# Nanobody replacements against a Stappiaceae VOC family protein

The target is a VOC family protein from Stappiaceae, possibly a single domain of it.

Target sequence: MTSAIRLRLDTLEIPVSDLQTSRNWYQTVFGVRTSSSDENHCQMAAEENDGPGVKFLLVQTESGQSLGFKNSSTDVDHSFADMEVDDLDGFYAALKDKGIKVPDLEEPKYDWAPKGFALQDPDGNRFGIFSFRKD

Starting nanobody, numbered sequentially along the chain: QVQLQESGGGLVQPGGSLRLSCTASESFSRIVMLGWYRQISGKERELVARILIREGSIDYSDSVKGRFTITRDNTKNTVYLQMNSLKRGDTAVYYCNAGIWISARAYEIWGQGTQVTVSS

Modelled complex:
């Protein structure tokens, strides 16, 4: 009988320059709410079953730090986290209606490809958002 | 860098069978599509069969349905194309193809191709 050691991603620690600005952004974008906070930290989680499945710990620090990276070999920008959404067009439209800065939504280059876009928080922390074809 | 290596092409008589295989050089979990395209001389490259990994579905072109079968060995980074009841019109270079999704970008990887010739 084989038993695997179980690990789960519990919390993403995210550098932010202004806790209140980023708290509002994360609540608006991901539907998470503050579960605890102090002067320099704000932990945010979804209610129950329908959120991103991890907590966000916003950590106030000096500006200029962000998650994500540029691949020095290819010059491609990478997200530090990719998130799947059930309805990409609906999510994108909701963000635009709420005044969230989003890139132009491009049609998939290939008929097998999911639809997606890169999303940056106020400090440039980069997420990938995608949805596989629902038809 | 993931590279695709095809094998199994060759010369076969009409009505015969061939099995193509394609092995990825490394296990790269961001592959979301794996399949076969072919290029008939003088024509554009066209889909033959593919596995859409996240959707859990398989697409076949109408011209090969019922004759070709695509399968995947999840443990060997390998995809197979079993080609039965081959016809002269199946003569083409067959390319293994992988679709990759990473950081909201899609791109394809292509094998070098393997010639399948159906001739009596």
């Amino acid at each position: 009988m084989t038993s695997a050691i179980r690990l789960r991603l519990d919390t993403l620690e995210i550098p932010v320059s202004d806790l209140q600005t980023s708290r509002n952004w994360y609540q608006t974008v991901f539907g998470v709410r503050t579960s605890s906070s102090d002067e320099n930290h704000c932990q945010m989680a979804a209610e129950e079953n329908d959120g991103p499945g991890v907590k966000f710990l916003l950590v106030q620090t000096e500006s200029g730090q962000s998650l994500g990276f540029k691949n020095s070999s290819t010059d491609v920008d990478h997200s530090f986290a990719d998130m799947e959404v059930d309805d990409l067009d609906g999510f994108y439209a909701a963000l635009k209606d709420k005044g969230i800065k989003v890139p132009d939504l491009e049609e998939p280059k290939y008929d097998w490809a999911p639809k997606g876009f890169a999303l940056q928080d106020p400090d440039g922390n980069r997420f990938g958002i995608f949805s596989f074809r629902k038809d | 860098q993931v590279q695709l290596q095809e094998s199994g092409g060759g010369l076969v008589q009409p009505g015969g069978s061939l099995r193509l295989s394609c092995t990825a050089s490394e296990s790269f979990s961001r592959i979301v599509m794996l399949g076969w395209y072919r290029q008939i001389s003088g024509k554009e490259r066209e889909l033959v069969a593919r596995i859409l990994i996240r959707e859990g579905s398989i697409d076949y072109s109408d011209s090969v349905k019922g004759r070709f079968t695509i399968t995947r060995d999840n443990t060997k980074n390998t995809v197979y194309l079993q080609m039965n009841s081959l016809k002269r019109g199946d003569t083409a270079v067959y390319y293994c193809n992988a679709g990759i999704w990473i950081s909201a970008r899609a791109y394809e990887i292509w094998g070098q191709g393997t010639q399948v010739t159906v001739s009596s």

All structures and binding effects described here come from computation rather than measurement.

## Arg54Leu + Ser103Asn

What happens with leucine in the binder's CDR2 and asparagine in its CDR3?

The pair is predicted to weaken binding, so the starting design stays. Leu54 still rests against target Phe132 but cannot form arginine's salt bridge with target Glu84. Asn103 trades a hydrogen bond to target His78 for one to the backbone of neighboring Asp77. Either change could be responsible.

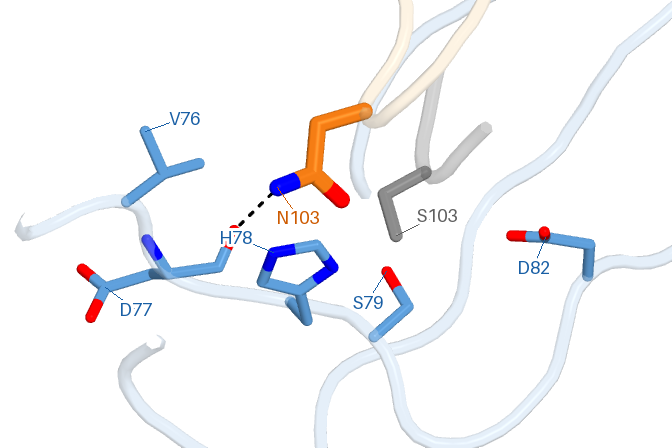
Ser103Asn near target Asp77 and His78, with the old side chain in gray, the new one in orange and target residues in blue. In every panel, a dashed line is a polar contact in that particular model; the text counts only contacts that most of the models share.

## Gly99Arg + Ile102Phe + Ala106Thr

How do three larger side chains fare in CDR3?

They are expected to hurt greatly and are dropped. No reliable bound arrangement emerges. Ala106 had been nestled against target Tyr110 and Trp112, with Gly99 grazing the same tryptophan, so crowding is plausible, though unconfirmed.

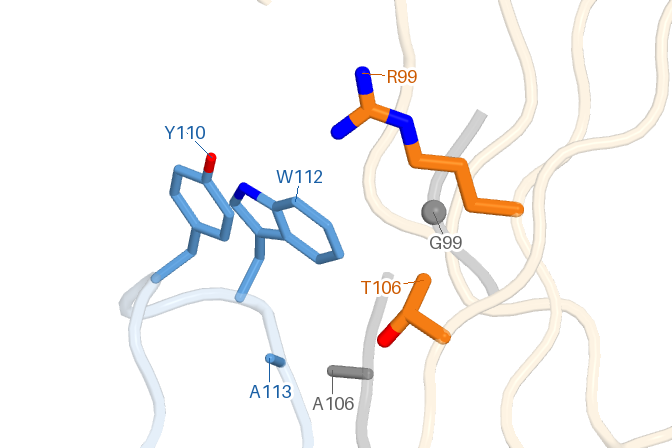
Ala106Thr and Gly99Arg beside target Tyr110, Trp112 and Ala113.

## Glu55Gln + Ser57Arg

What does a more positive CDR2 do?

It is predicted to boost binding, and this variant becomes the best design so far. Gln55 keeps glutamate's contact with target Phe132, while Arg57 just reaches target Arg133, Lys134 and Asp135. The charge shift may suit the nearby aspartate, but the contacts offer no clear explanation, and binder Arg30 even loses its salt bridge to target Asp82.

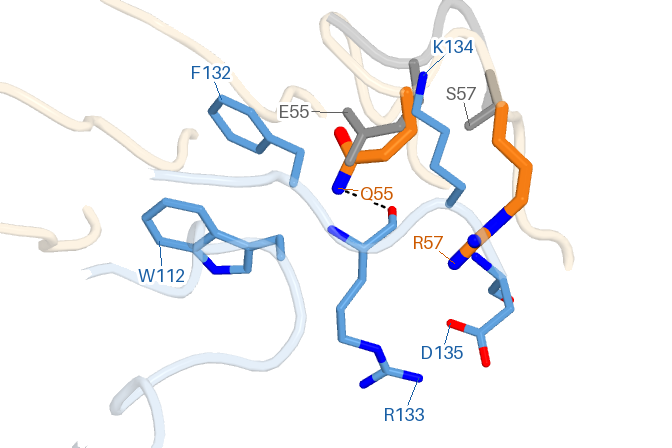
Glu55Gln and Ser57Arg with target Phe132, Arg133, Lys134 and Asp135.

## Ser29Phe + Trp101Tyr + Ala104Leu + Tyr107Trp

What follows from three aromatic replacements and a leucine across CDR1 and CDR3?

The set is computed to be favorable, and all four are carried forward. Ala104 had no stable contact in the preceding design, whereas Leu104 lies against target Gly116, Phe117, Ala118 and Gly128. Covering this nonpolar strand surface is the likeliest source of the gain, since contacts at the other three positions are unchanged.

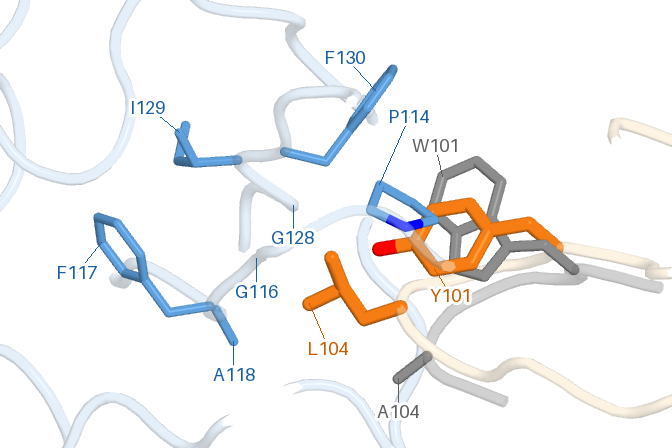
Trp101Tyr and Ala104Leu with target Pro114, Phe117, Ala118 and Phe130.

## Arg54Ser + Leu104Gly + Arg105Gly

How does the binder respond to a serine in CDR2 and two glycines in CDR3?

Binding is predicted to diminish sharply, and the variant is set aside. The glycines give up Leu104's strand contacts and Arg105's contact with target Val76, and may also loosen the loop. Ser54 loses the bridge to target Glu84. Salt bridges gained by binder Arg30 and Arg57 do not appear to compensate.

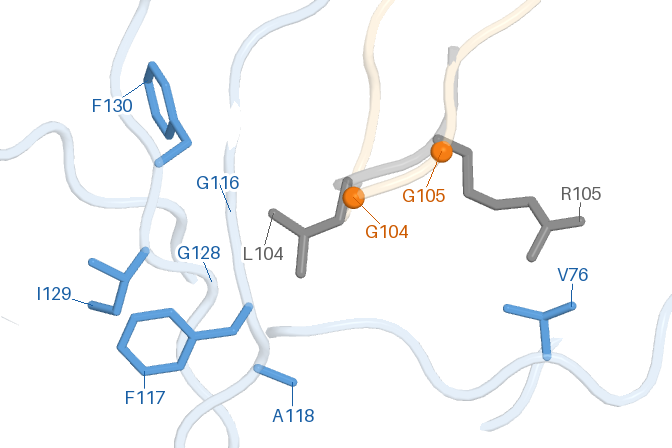
Leu104Gly and Arg105Gly with target Val76, Phe117, Ala118 and Gly128.

## Met33Ile + Gln55Tyr + Arg105Ile + Ala106Leu

What comes of more hydrophobic residues in all three CDRs?

This combination is computed to be highly unfavorable and is not kept. The replaced residues had contacted target Trp112, Phe132, Val76 and Tyr110, a largely nonpolar set. Branched or bulkier shapes may fit poorly there, but without a dependable model of the complex, the cause remains open.

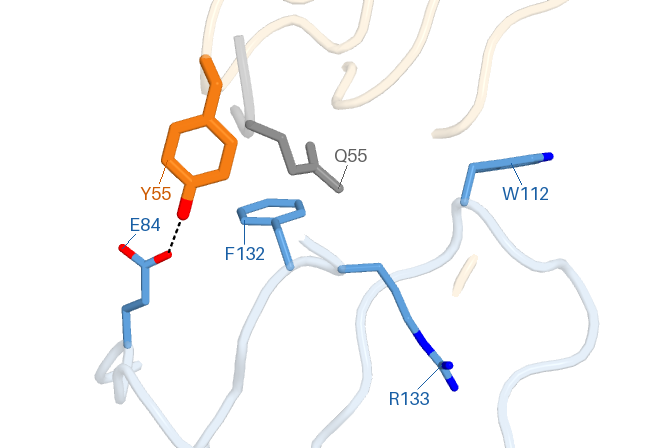
Gln55Tyr near target Glu84, Trp112, Phe132 and Arg133.

## Met33Trp + Tyr101Met + Arg105Met + Glu108Phe

What if CDR1 and CDR3 each receive a new ring, and CDR3 two methionines?

The variant is predicted to weaken binding greatly and is discarded. Trp33 and Phe108 still meet target Trp112, but phenylalanine cannot make glutamate's hydrogen bond to it. Met101 loses target Phe130, Met105 loses target Val76, and binder Ser103 no longer bonds to target His78. These losses probably add up.

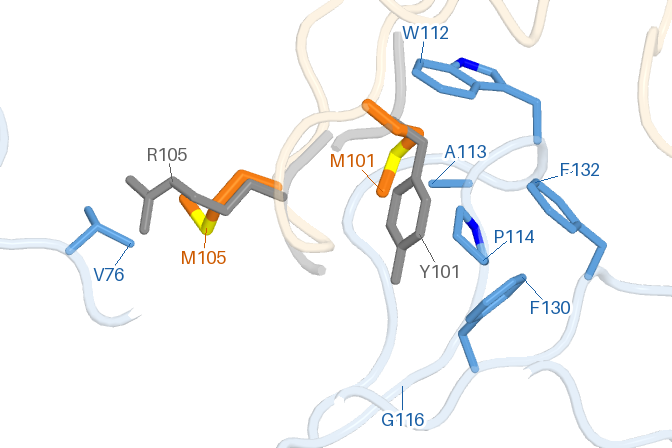
Tyr101Met and Arg105Met with target Val76, Pro114 and Phe130.

## Arg54Gly + Trp107Arg + Glu108Asp

What is the effect of moving an arginine from CDR2 to CDR3 and shortening an acid?

Predicted binding is about the same, so the best design so far stands. Gly54 loses the bridge to target Glu84, and Arg107 remains peripheral. Asp108 leaves target Trp112 but forms hydrogen bonds with target Tyr110. These may offset the losses, or the bridge may simply be dispensable.

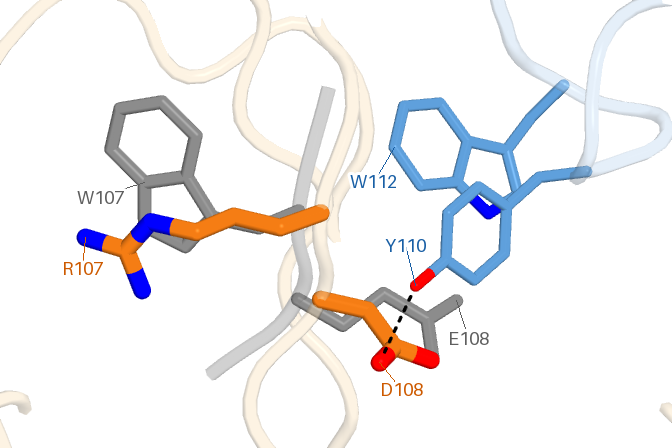
Glu108Asp and Trp107Arg beside target Tyr110 and Trp112.

## Val32Asp + Ile100Asp

How do aspartates fare in CDR1 and CDR3?

They are expected to hurt and are left behind. Val32 had fitted against target Trp112 and Phe132, whereas Asp32 only grazes the tryptophan, as does position 100 before and after. Carboxylates favor water over aromatic faces, which may explain the result, though binder Arg54 also loses its salt bridge.

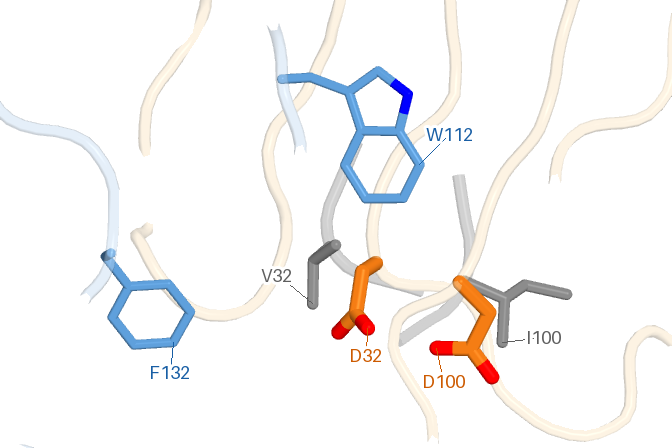
Val32Asp and Ile100Asp near target Trp112 and Phe132.

## Leu52Ile + Arg57Pro + Leu104Ile + Glu108Asn

What do two isoleucines, a proline and an asparagine do in CDR2 and CDR3?

Together they are predicted to diminish binding, and none is retained. Ile104 covers the same target residues as leucine, and Ile52 gains contact with target Trp112. Asn108 keeps the hydrogen bond to that tryptophan but no longer lies against it. Pro57 removes a positive charge near target Asp135, and binder Arg50 approaches the like-charged target Arg133. No single cause stands out.

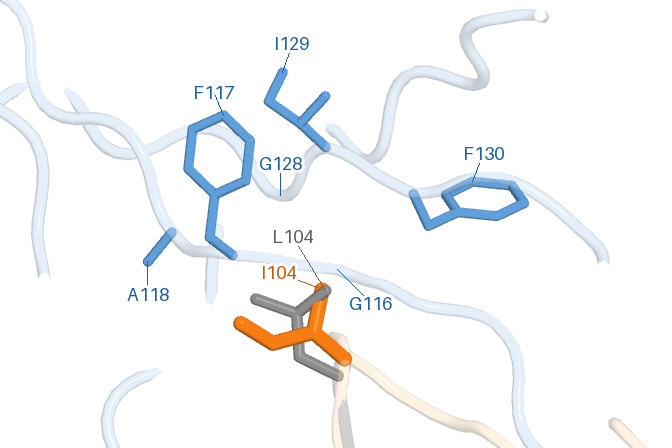
Leu104Ile with target Gly116, Phe117, Ala118 and Gly128.

## Val32Tyr + Arg54Val + Gln55Ala + Glu108Ile

What happens with a ring in CDR1 and aliphatic residues in CDR2 and CDR3?

The computed effect is strongly unfavorable, so the variant is dropped. Tyr32 adds contact with target Pro114, but the binder shifts position. Val54 loses the bridge to target Glu84, Ala55 leaves target Phe132, and Ile108 loses both packing and hydrogen bonding with target Trp112. The larger residue at 32 may contribute to the displacement.

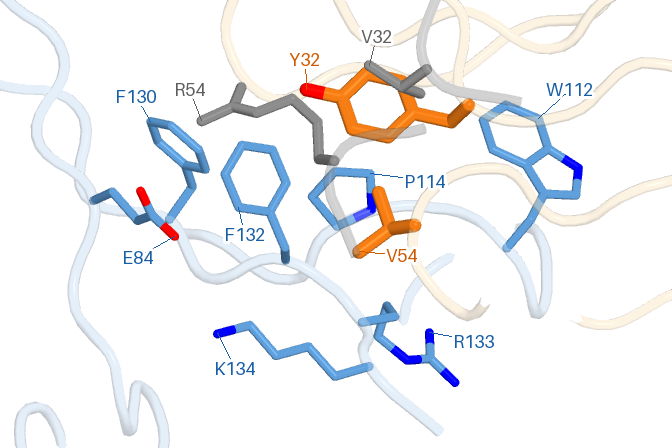
Arg54Val and Val32Tyr with target Glu84, Trp112, Pro114 and Phe132.

## Val32Leu + Leu52Val + Arg57Glu + Leu104His

How does the binder take resized aliphatic residues, a CDR2 charge reversal and a CDR3 histidine?

Binding is predicted to weaken markedly, leaving the best design so far in place. Glu57 brings a negative charge close to target Asp135, and the more polar His104 loses target Ala118 and Gly128. Repulsion and poorer coverage probably outweigh the new contacts of Leu32 with target Pro114 and Val52 with target Trp112.

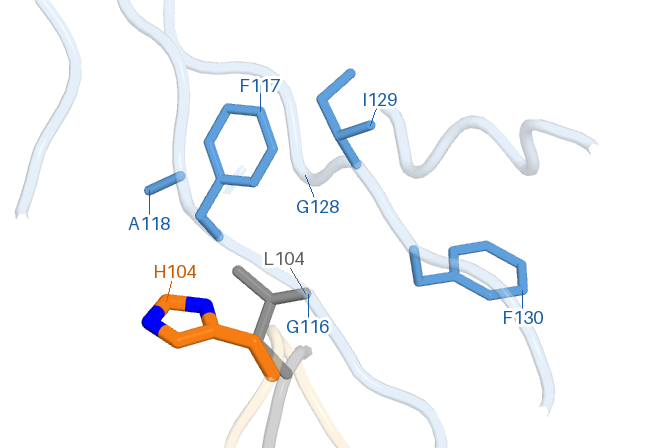
Leu104His with target Gly116, Phe117, Ala118 and Gly128.

## Arg50Met + Gly99Asn + Ala106Met + Trp107Val

What results from a methionine in CDR2 and three changes of size in CDR3?

The set is computed to be unfavorable and is not adopted. Met50, Asn99 and Met106 all press against target Trp112. However, Arg50's salt bridge to target Asp111 disappears, and binder positions 106 and 108 both lose target Tyr110. Extra material around the tryptophan seems a poor exchange for those interactions.

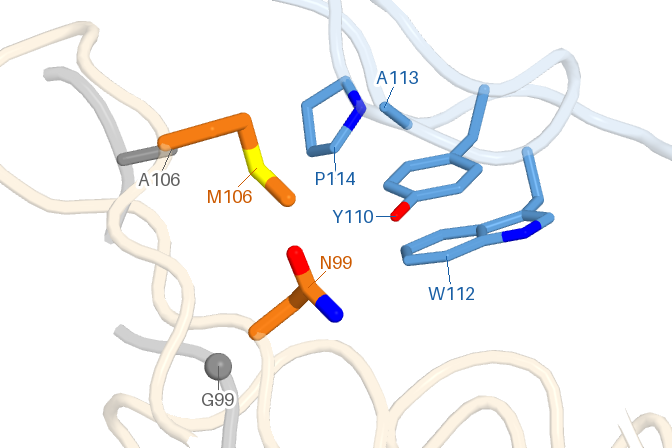
Ala106Met and Gly99Asn with target Tyr110, Trp112 and Ala113.

## Val32Ala + Tyr101Trp + Ser103Ala + Arg105Thr

What do three smaller side chains and one larger ring do in CDR1 and CDR3?

They are expected to make little difference, and the best design so far is unchanged. Ala32 and Trp101 preserve their predecessors' contacts. Ala103 loses the hydrogen bond to target His78, and Thr105 loses target Val76. These two contacts may be minor, unless another replacement compensates.

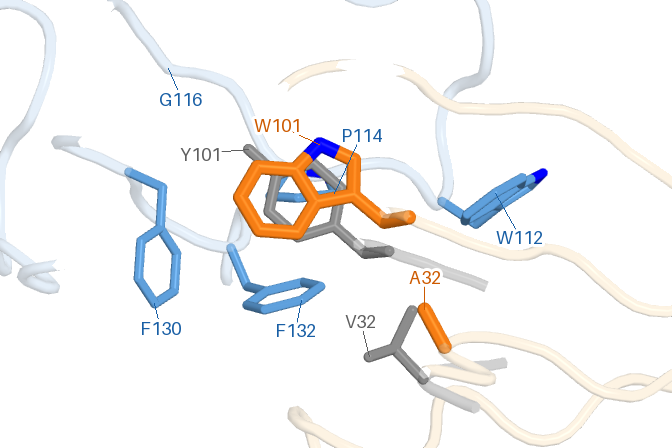
Tyr101Trp and Val32Ala with target Trp112, Pro114, Phe130 and Phe132.

## Gly99Arg + Leu104Met

How do two long, flexible side chains fare in CDR3?

They are predicted to diminish binding severely and are discarded. Met104 still covers the strands, trading target Ala118 for Ile129 and Phe130. Arg99 settles against target Trp112, while binder Val32 and Met33 lose that ring and binder Arg50 loses its bridge to target Asp111. This suggests that arginine intrudes on space glycine leaves free.

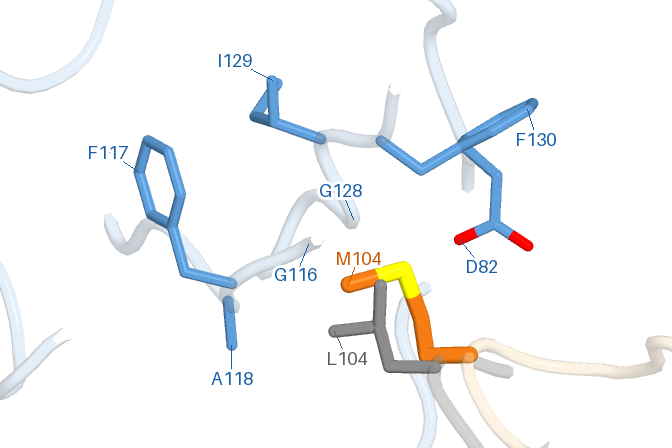
Leu104Met with target Phe117, Ala118, Ile129 and Phe130.

## Arg54Ile + Gly99Ser + Ser103Arg + Trp107Thr

What follows from an isoleucine in CDR2 and three polar replacements in CDR3?

The variant is expected to hurt badly and is not kept. It yields no trustworthy binding geometry, so contacts cannot explain the result. It does remove the partner of target Glu84, put a long side chain where Ser103 met target His78, and again replace Gly99.

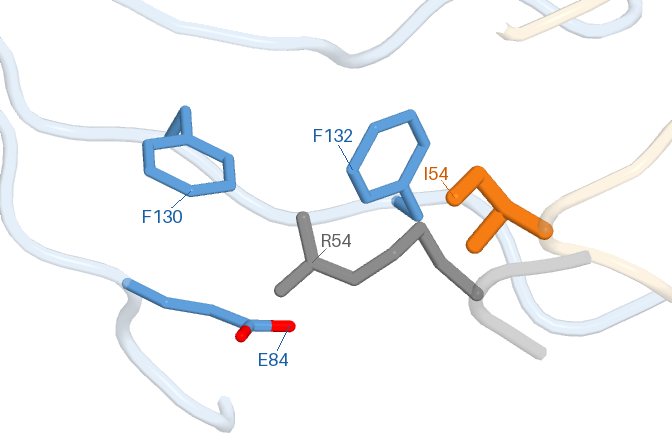
Arg54Ile near target Glu84, Phe130 and Phe132.

## Phe29Asn + Tyr101Trp + Trp107Tyr

What happens with asparagine in CDR1 and the starting aromatics restored in CDR3?

This is predicted to strengthen binding, and all three replacements are kept. The contacts do not show why. Position 29 has no stable partner either way, Trp101 meets target Pro114 and Phe130 as tyrosine did, and Tyr107 stays peripheral. Binder Leu104 even loses its contact with target Gly116.

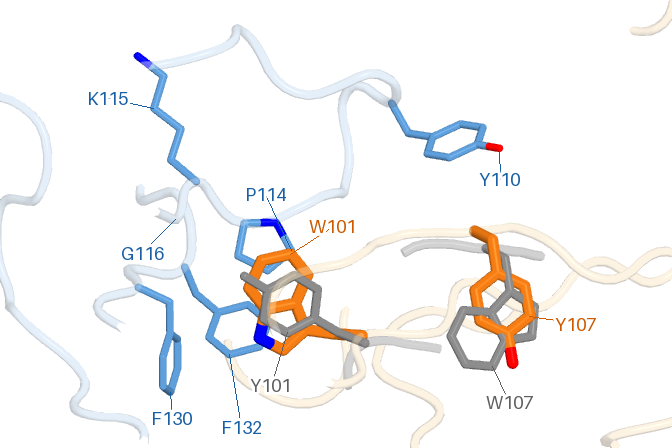
Tyr101Trp and Trp107Tyr with target Tyr110, Pro114 and Phe130.

## The final design

That variant is the best overall, and is predicted to strengthen binding greatly over the start, with a confidently modelled interface. Its net replacements are Ser29Asn + Glu55Gln + Ser57Arg + Ala104Leu.

Final sequence: QVQLQESGGGLVQPGGSLRLSCTASESFNRIVMLGWYRQISGKERELVARILIRQGRIDYSDSVKGRFTITRDNTKNTVYLQMNSLKRGDTAVYYCNAGIWISLRAYEIWGQGTQVTVSS

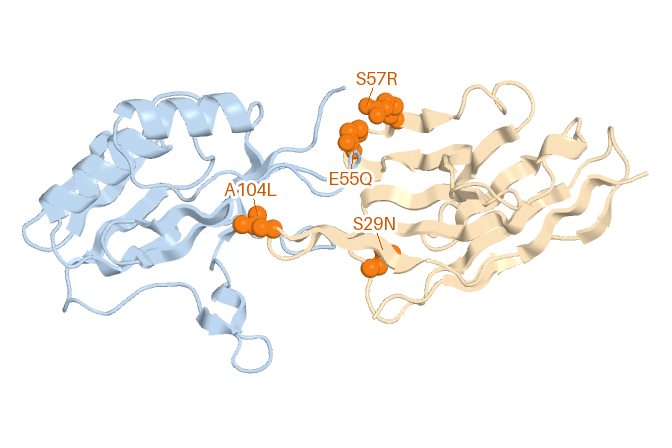
The whole final complex, with the target in pale blue, the binder in pale orange and side chains that differ from the start as orange spheres.

## What this target wants from a binder

Because replacements came in groups, each preference is an inference. The predictions favor leucine at binder position 104, covering target Phe117, Ala118, Gly128 and Phe130, and an aromatic ring at 101 against target Pro114 and Phe130. Around target Trp112, they favor a small nonpolar residue at 32, Met33, Ala106 and room left by Gly99. An acid at 108 suits hydrogen bonding with target Trp112 or Tyr110.

In CDR2, the predictions favor Arg50 opposite target Asp111, neutral Gln55 against target Phe132, and Arg57, which forms a salt bridge with target Asp135 in the final model. Binder Arg54, Ser103 and Arg105 engage target Glu84, His78 and Val76, respectively, but each is replaced in a variant with little predicted change.

The predictions argue against acids at binder positions 32 and 57, glycine or histidine at 104, and added bulk at 32, 99 or 106.